# Nanobody swaps against ribosomal protein L7/L12

The binder covered a surface of the Oscillatoriales 50S ribosomal protein L7/L12 where short helices and loops meet a β-sheet. Each trial made one swap in this 119-residue nanobody and compared it with the baseline, the best design up to that point. All structures and outcomes were predicted rather than measured, and real binding may differ.

Target sequence: MDISQIQLRQDEQIARLEKKFDLLLKELGVEKEIRAKTEYEVILELVPADKKIAVLKAVRLLTDMGLKEAKDLVESTPAVIKRKVSGYEAEKIATKLRNAGATVSIH

Starting nanobody: QVQLAETGGGLVQPGGARTLSCAASESVTKFNYLGWYRQAPGKPRELVAEIDYGGSTVYGDSLKGRFTISRDNAANTVNLQMNNLAPEDTALYYCNAFLNKKGKRYEYWGQGTQVTVSS

This is the structural model for those sequences.
Amino acid sequence: MDISQIQLRQDEQIARLEKKFDLLLKELGVEKEIRAKTEYEVILELVPADKKIAVLKAVRLLTDMGLKEAKDLVESTPAVIKRKVSGYEAEKIATKLRNAGATVSIH
Amino acid sequence: QVQLAETGGGLVQPGGARTLSCAASESVTKFNYLGWYRQAPGKPRELVAEIDYGGSTVYGDSLKGRFTISRDNAANTVNLQMNNLAPEDTALYYCNAFLNKKGKRYEYWGQGTQVTVSS
Repeated sequence: MDISQIQLRQDEQIARLEKKFDLLLKELGVEKEIRAKTEYEVILELVPADKKIAVLKAVRLLTDMGLKEAKDLVESTPAVIKRKVSGYEAEKIATKLRNAGATVSIH
Repeated sequence: QVQLAETGGGLVQPGGARTLSCAASESVTKFNYLGWYRQAPGKPRELVAEIDYGGSTVYGDSLKGRFTISRDNAANTVNLQMNNLAPEDTALYYCNAFLNKKGKRYEYWGQGTQVTVSS
């Protein structure tokens, strides 16, 4: 089992726990407040010139956008990569973009 | 500069269906996000549906799969199919577009089209 397969299993377990936590909070009557606070943006702040190809590939995999749109986005930094995502999803996206060499913020 | 024009609103009976259309003054393929929001009297504006540049969609929580957003590049529109409409869907529906361009964020709104669901 390689490192990428271990990370996928961990991501799946974290997603399951977040789902269970959300259901518990819903039963406690706090669902609306938490859903309003899970509307995060992942912002691509800076892409170093020597990392542009790697970041472009990561953006395409994360967003399933076309090559032209992804290229325009990477060249339009600071740029919103994803919005209206949970804090968990935002951190997951940010980690993958940082591993590709980008500077990323979550707001 | 960018103009968005909503059409398709009006009066509809409960259980009915309606398609809203939003025409853009520029190609819809230029925008990073296209979407529909709605605002009922006395309520905050809420997300109805949003479609990104890759075709991925997000829907508002209260819609229960009754609404479908699509982008028609040939007609240069973003459309909202609404099914099984109920009185709580009565609202002013706004088209929205979002663009990252040269390090800046641009957001555009239409004037809105009224959908009224009554028996």

Numbering runs sequentially along each chain and follows no antibody scheme.

## The target's helices and strand edge

Trial 1 was G54Q, in the binder's CDR2, and predicted binding worsened. Neither the starting design nor the variant had a reliable pose, so no contacts could explain the result. Glycine stayed.

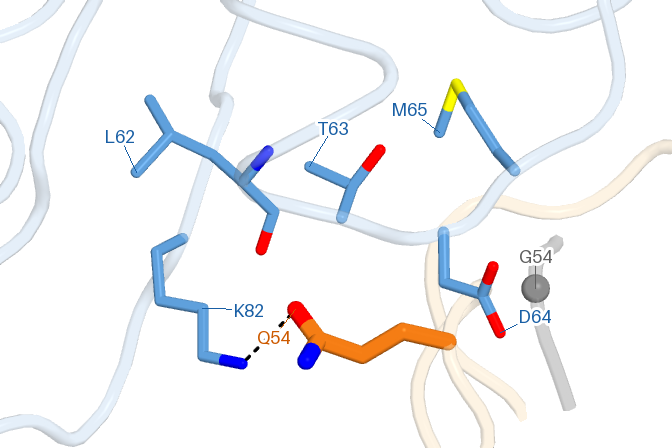
G54Q near target T63, D64 and M65, with the old side chain gray, the new one orange and target residues blue. The close-ups each come from a single predicted structure, whose polar contacts are dashed; the text goes by what most predictions agree on, which may be fewer bonds.

Trial 2 tested N100S in CDR3. The predicted verdict was a large gain. With asparagine the binder had no settled position, whereas serine packed against target V80 and hydrogen-bonded to its backbone. A short polar side chain probably let the loop lie close to this strand. N100S entered the baseline.

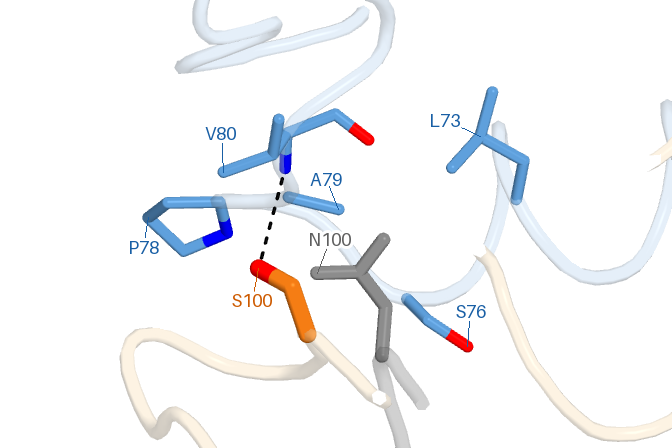
N100S beside target P78, A79 and V80.

In trial 3, the modeled complex suggested that Y53R, in CDR2, left binding about the same. Tyrosine had rested on target M65, E69 and L73. Arginine packed only on E69 but hydrogen-bonded to its backbone, and binder S56 gained a hydrogen bond to target K82. These bonds may have offset the lost packing. Tyrosine was retained.

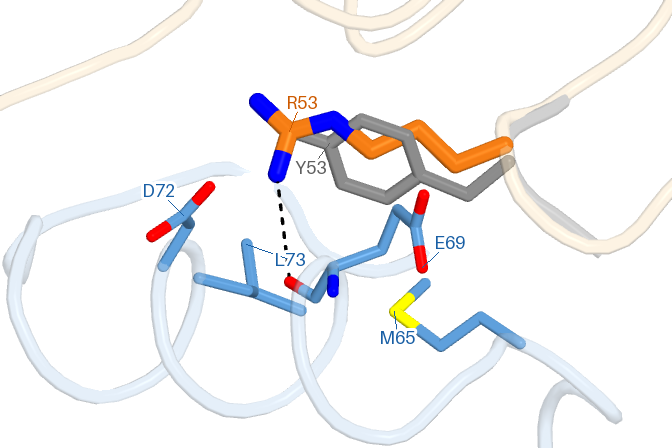
Y53R with target M65, E69 and L73.

The S100E variant of trial 4 lost a great deal of predicted affinity. Serine's hydrogen bond and packing at target V80 gave way to an uncertain pose. Glutamate, like the original asparagine, may have been too large for this close approach. Serine stayed.

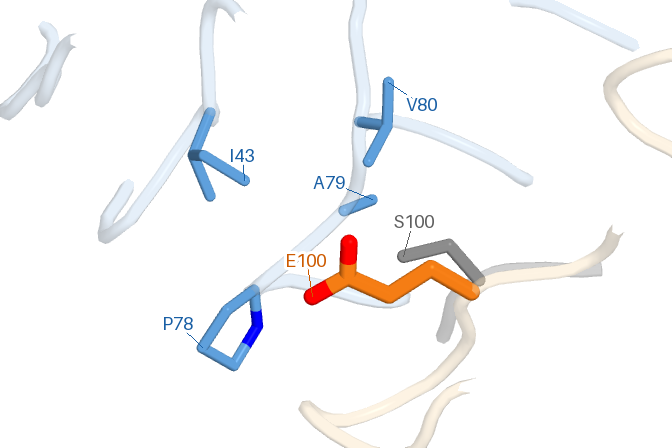
S100E near target I43, A79 and V80.

All told, the Y53T variant of trial 5 was predicted to bind more weakly. Threonine only grazed target M65 and E69 and missed L73, while binder N32 lost its hydrogen bond to the V80 backbone. A small polar group seemed a poor substitute for the ring, and the swap was dropped.

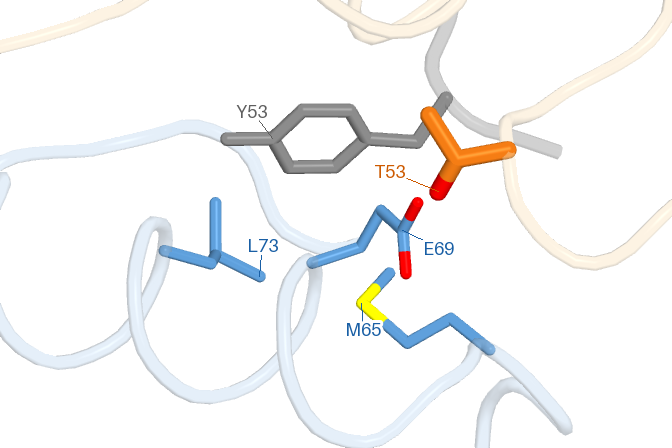
Y53T facing target M65, E69 and L73.

Trial 6 was Y53V, and predicted binding improved. Valine gave up tyrosine's contact with target L73 but still packed on M65 and E69. It has a methyl where threonine has a hydroxyl, which probably suited the methionine and the carbon stem of the glutamate. The contacts did not show why it also beat tyrosine. Y53V joined the baseline.

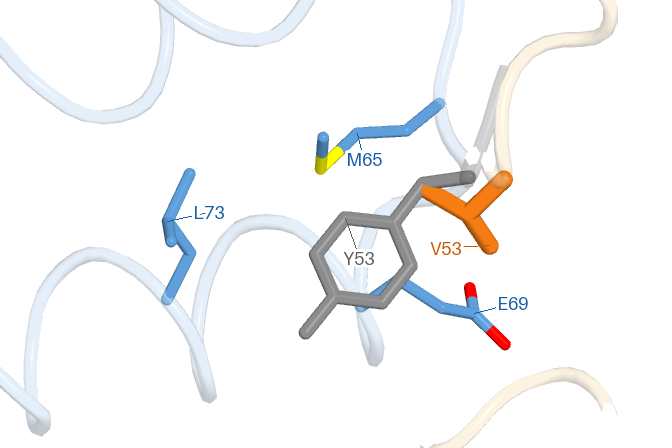
Y53V facing target M65, E69 and L73.

## The tip and flank of CDR3

Trial 7 tested E107S. The predicted verdict was a large loss. Binder E107 had only brushed target R83, and serine made no lasting contact. So faint a contact hardly explained the drop, though glutamate may have attracted the arginine from a distance or supported CDR3's shape. E107 was kept.

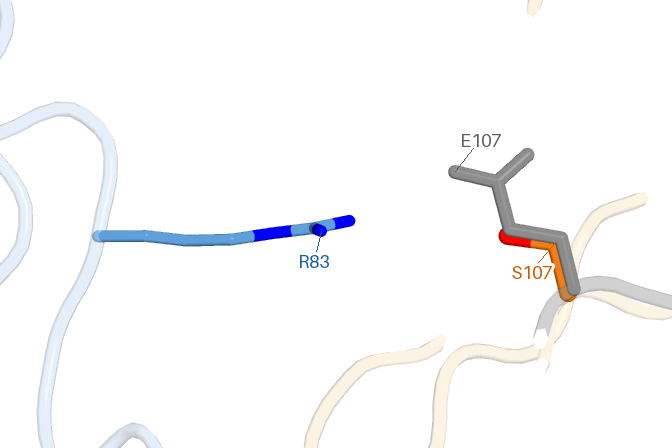
E107S near target R83.

In trial 8, modeling suggested that R105W greatly loosened binding. Binder R105 had formed a salt bridge with target E41, on a strand. With tryptophan, which is bulky and uncharged, no dependable pose emerged. The charge pair probably anchored this side of the loop, and arginine stayed.

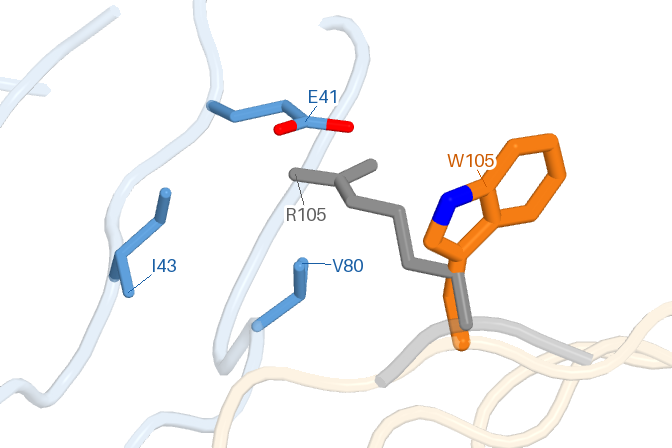
R105W near target E41, I43 and V80, with the variant laid onto the baseline's pose.

The G103Y variant of trial 9 lost much of its predicted affinity. Binder G103 had made a backbone-to-backbone hydrogen bond with target P78, and with tyrosine the complex could not be placed confidently. Glycine allows tight turns and close approaches, either of which a side chain might have disturbed. The swap was discarded.

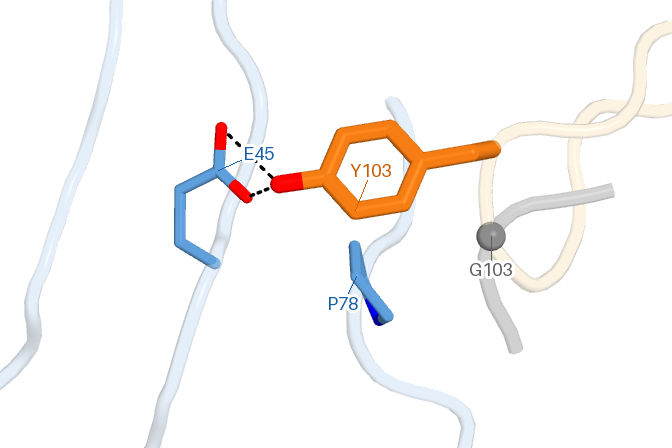
G103Y near target E45 and P78.

## Around the target's loops and the neighboring strand

All told, the G54Y variant of trial 10 was expected to bind far more weakly. In the baseline, binder G54 lightly touched the target's helix end and loop at T63, D64 and M65. Tyrosine left the pose unresolved, perhaps for lack of room. Glycine remained.

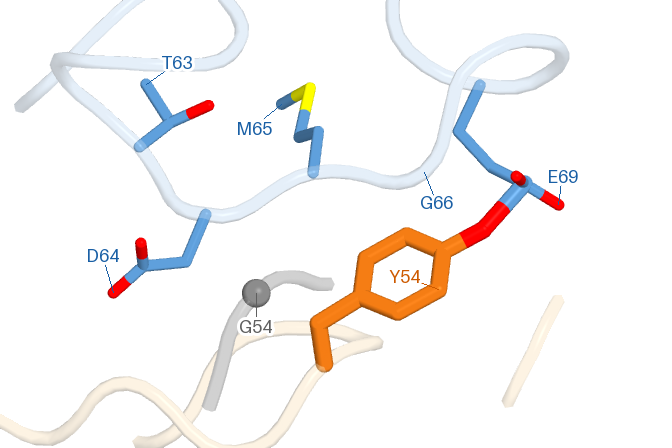
G54Y beside target T63, D64 and M65.

Trial 11 was G103D, and predicted binding worsened sharply. Glycine's backbone bond to target P78 again gave way to an unreliable pose. Aspartate and tyrosine differ in size and charge, so their shared result suggested a need for glycine itself, which was kept.

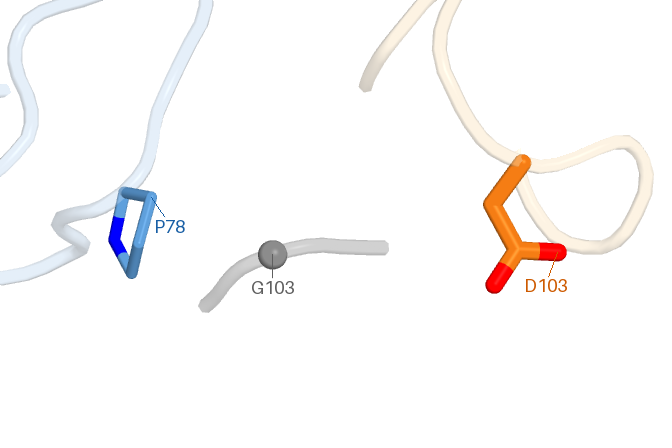
G103D near target P78, with the variant laid onto the baseline's pose.

Trial 12 tested G54H. The predicted verdict was a large loss. Where glycine had skimmed target T63, D64 and M65, histidine gave no trustworthy arrangement. Even this smaller ring seemed hard to accommodate, and the baseline stood.

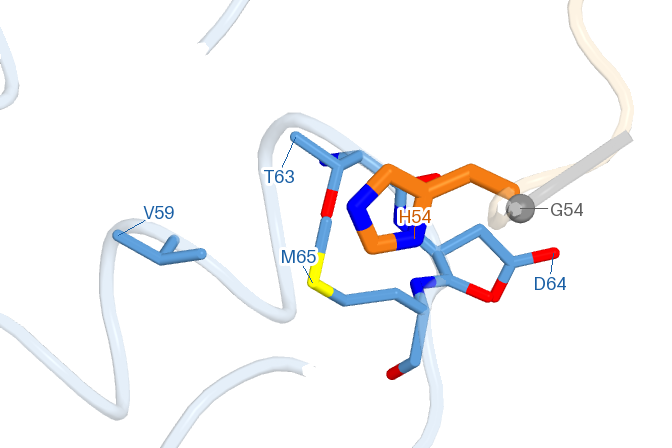
G54H near target T63, D64 and M65, with the variant laid onto the baseline's pose.

In trial 13, the modeled complex suggested that Y33F, in CDR1, tightened binding. Tyrosine had packed on target R83 and hydrogen-bonded to its backbone. Phenylalanine gave up that bond but packed across V80, K82 and R83. Without the hydroxyl, the ring could apparently settle over the valine and the carbon portions of the basic residues. Y33F was carried forward.

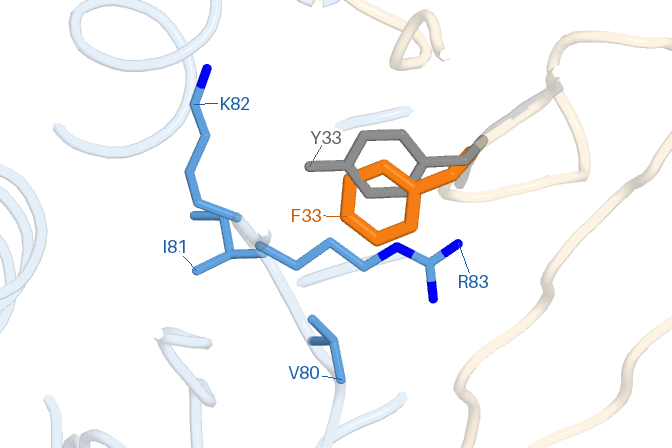
Y33F against target V80, K82 and R83.

The G54L variant of trial 14 lost predicted affinity. Unlike the lightly touching glycine, leucine packed on target T63 and K82, and its backbone hydrogen-bonded to T63. Binder F33 and V53 gained packing on I81, and D52 on K82, but V53 left M65 and E69. The added side chain seemed to shift CDR2, at a cost the new contacts did not repay. Glycine stayed.

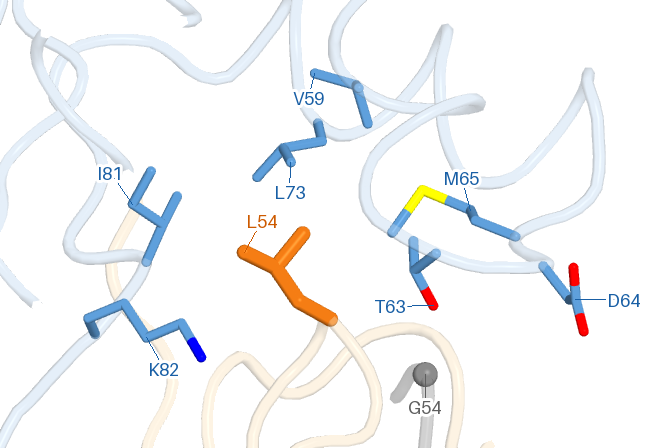
G54L among target T63, M65, I81 and K82.

## The rim of the interface

All told, the V58W variant of trial 15 was predicted to bind much more weakly. At this CDR2 position, valine and tryptophan both packed on target K84, so the contacts did not explain the difference. The large ring may have fitted poorly, and valine was retained.

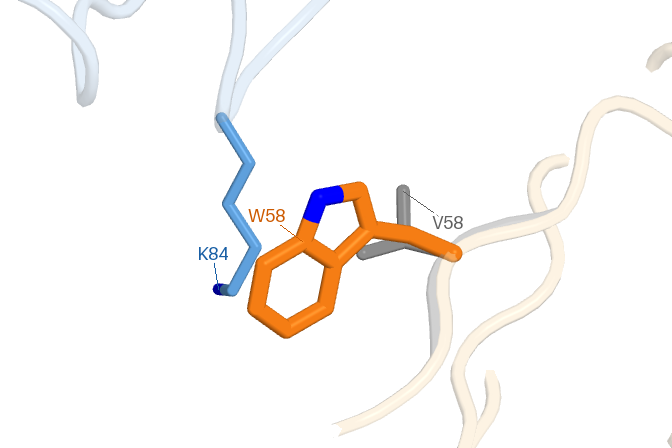
V58W beside target K84, with the baseline binder laid onto the variant's pose.

Trial 16 was K101R, in CDR3, and predicted binding held about level. Lysine had made glancing contact with target S76 and P78, while arginine packed on S76 and hydrogen-bonded to it. The position seemed to accept either long, basic side chain, with no clear reward for the extra bond. Lysine stayed.

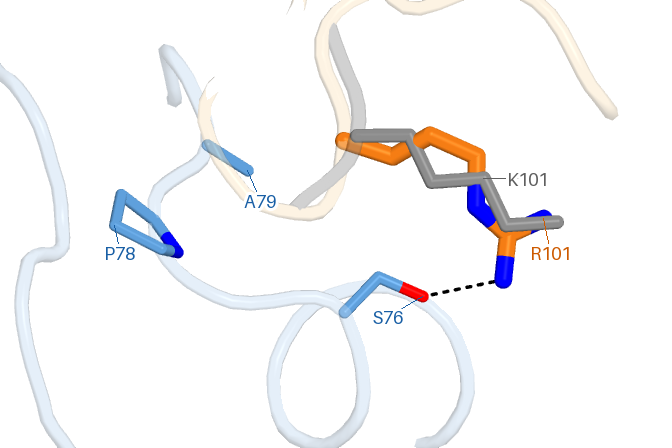
K101R near target S76, P78 and A79.

Trial 17 tested N32G in CDR1. The predicted verdict was a loss. Asparagine had hydrogen-bonded to the backbone of target V80, and glycine held no stable contact. Binder Y37 gained a hydrogen bond to target K84 and binder E50 packed on R83, but these apparently did not compensate. N32 was kept.

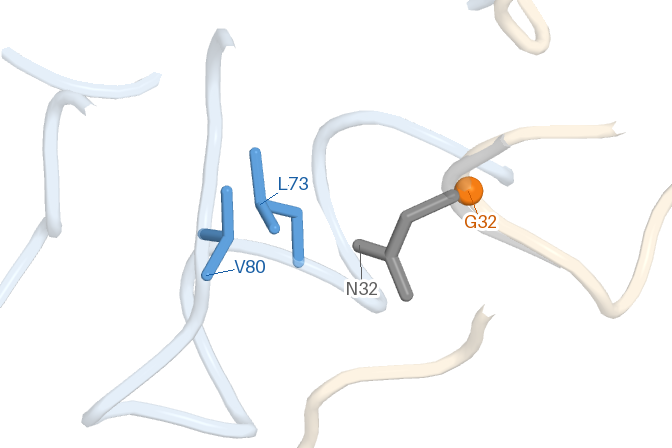
N32G near target L73 and V80.

In trial 18, modeling suggested that E50L, in CDR2, greatly loosened binding. Glutamate had formed salt bridges with target R83 and K84 and packed on K84. The variant took a different pose, with leucine against target K57. Losing the negative charge probably released the binder from the basic strand, and the swap was dropped.

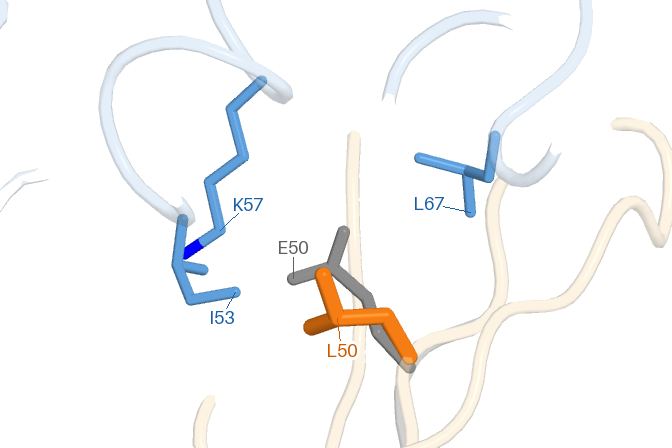
E50L near target I53, K57 and L67, with the baseline binder laid onto the variant's pose.

## The assembled interface

The best design was Y33F+Y53V+N100S. It had a confidently modeled interface and was predicted to bind far better than the start.

Final nanobody: QVQLAETGGGLVQPGGARTLSCAASESVTKFNFLGWYRQAPGKPRELVAEIDVGGSTVYGDSLKGRFTISRDNAANTVNLQMNNLAPEDTALYYCNAFLSKKGKRYEYWGQGTQVTVSS

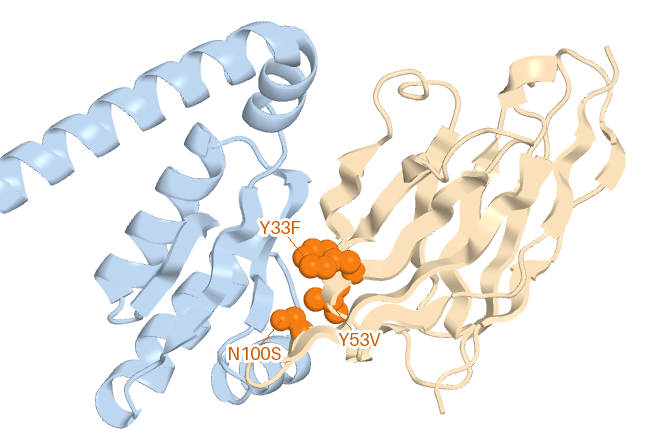
The whole final complex, with the target pale blue, the binder pale orange and the side chains that differ from the start as orange spheres.

## What this target wanted from a binder

The predictions favored a binder built around the target strand from A79 to K84. Binder N32 and a small polar S100 hydrogen-bonded to the V80 backbone, while the nonpolar ring of F33 lay across V80, K82 and R83. Charges were matched on both sides, with binder E50 paired to target R83 and K84, and binder R105 to target E41. Acidic E107 was preferred to serine despite its faint contact. Binder D52 (a salt bridge to K82), T29 (a hydrogen bond to E69), F98 (packing on V80 and R83) and framework L47 (packing on K84) also made contacts but were never swapped.

Around that core, the predictions favored compact valines at binder position 53, against target M65 and E69, and at 58, against K84. Glycine was preferred at 54 and at 103, where CDR3 bonded to the target's loop backbone to backbone. Position 101 took lysine or arginine.

The changes to avoid, by these predictions, were side chains at either glycine, larger residues at 100, threonine at 53, tryptophan at 58, removal of the N32 amide, and loss of the charges at 50, 105 or 107. An extra hydrogen bond or packing contact did not by itself improve predicted binding.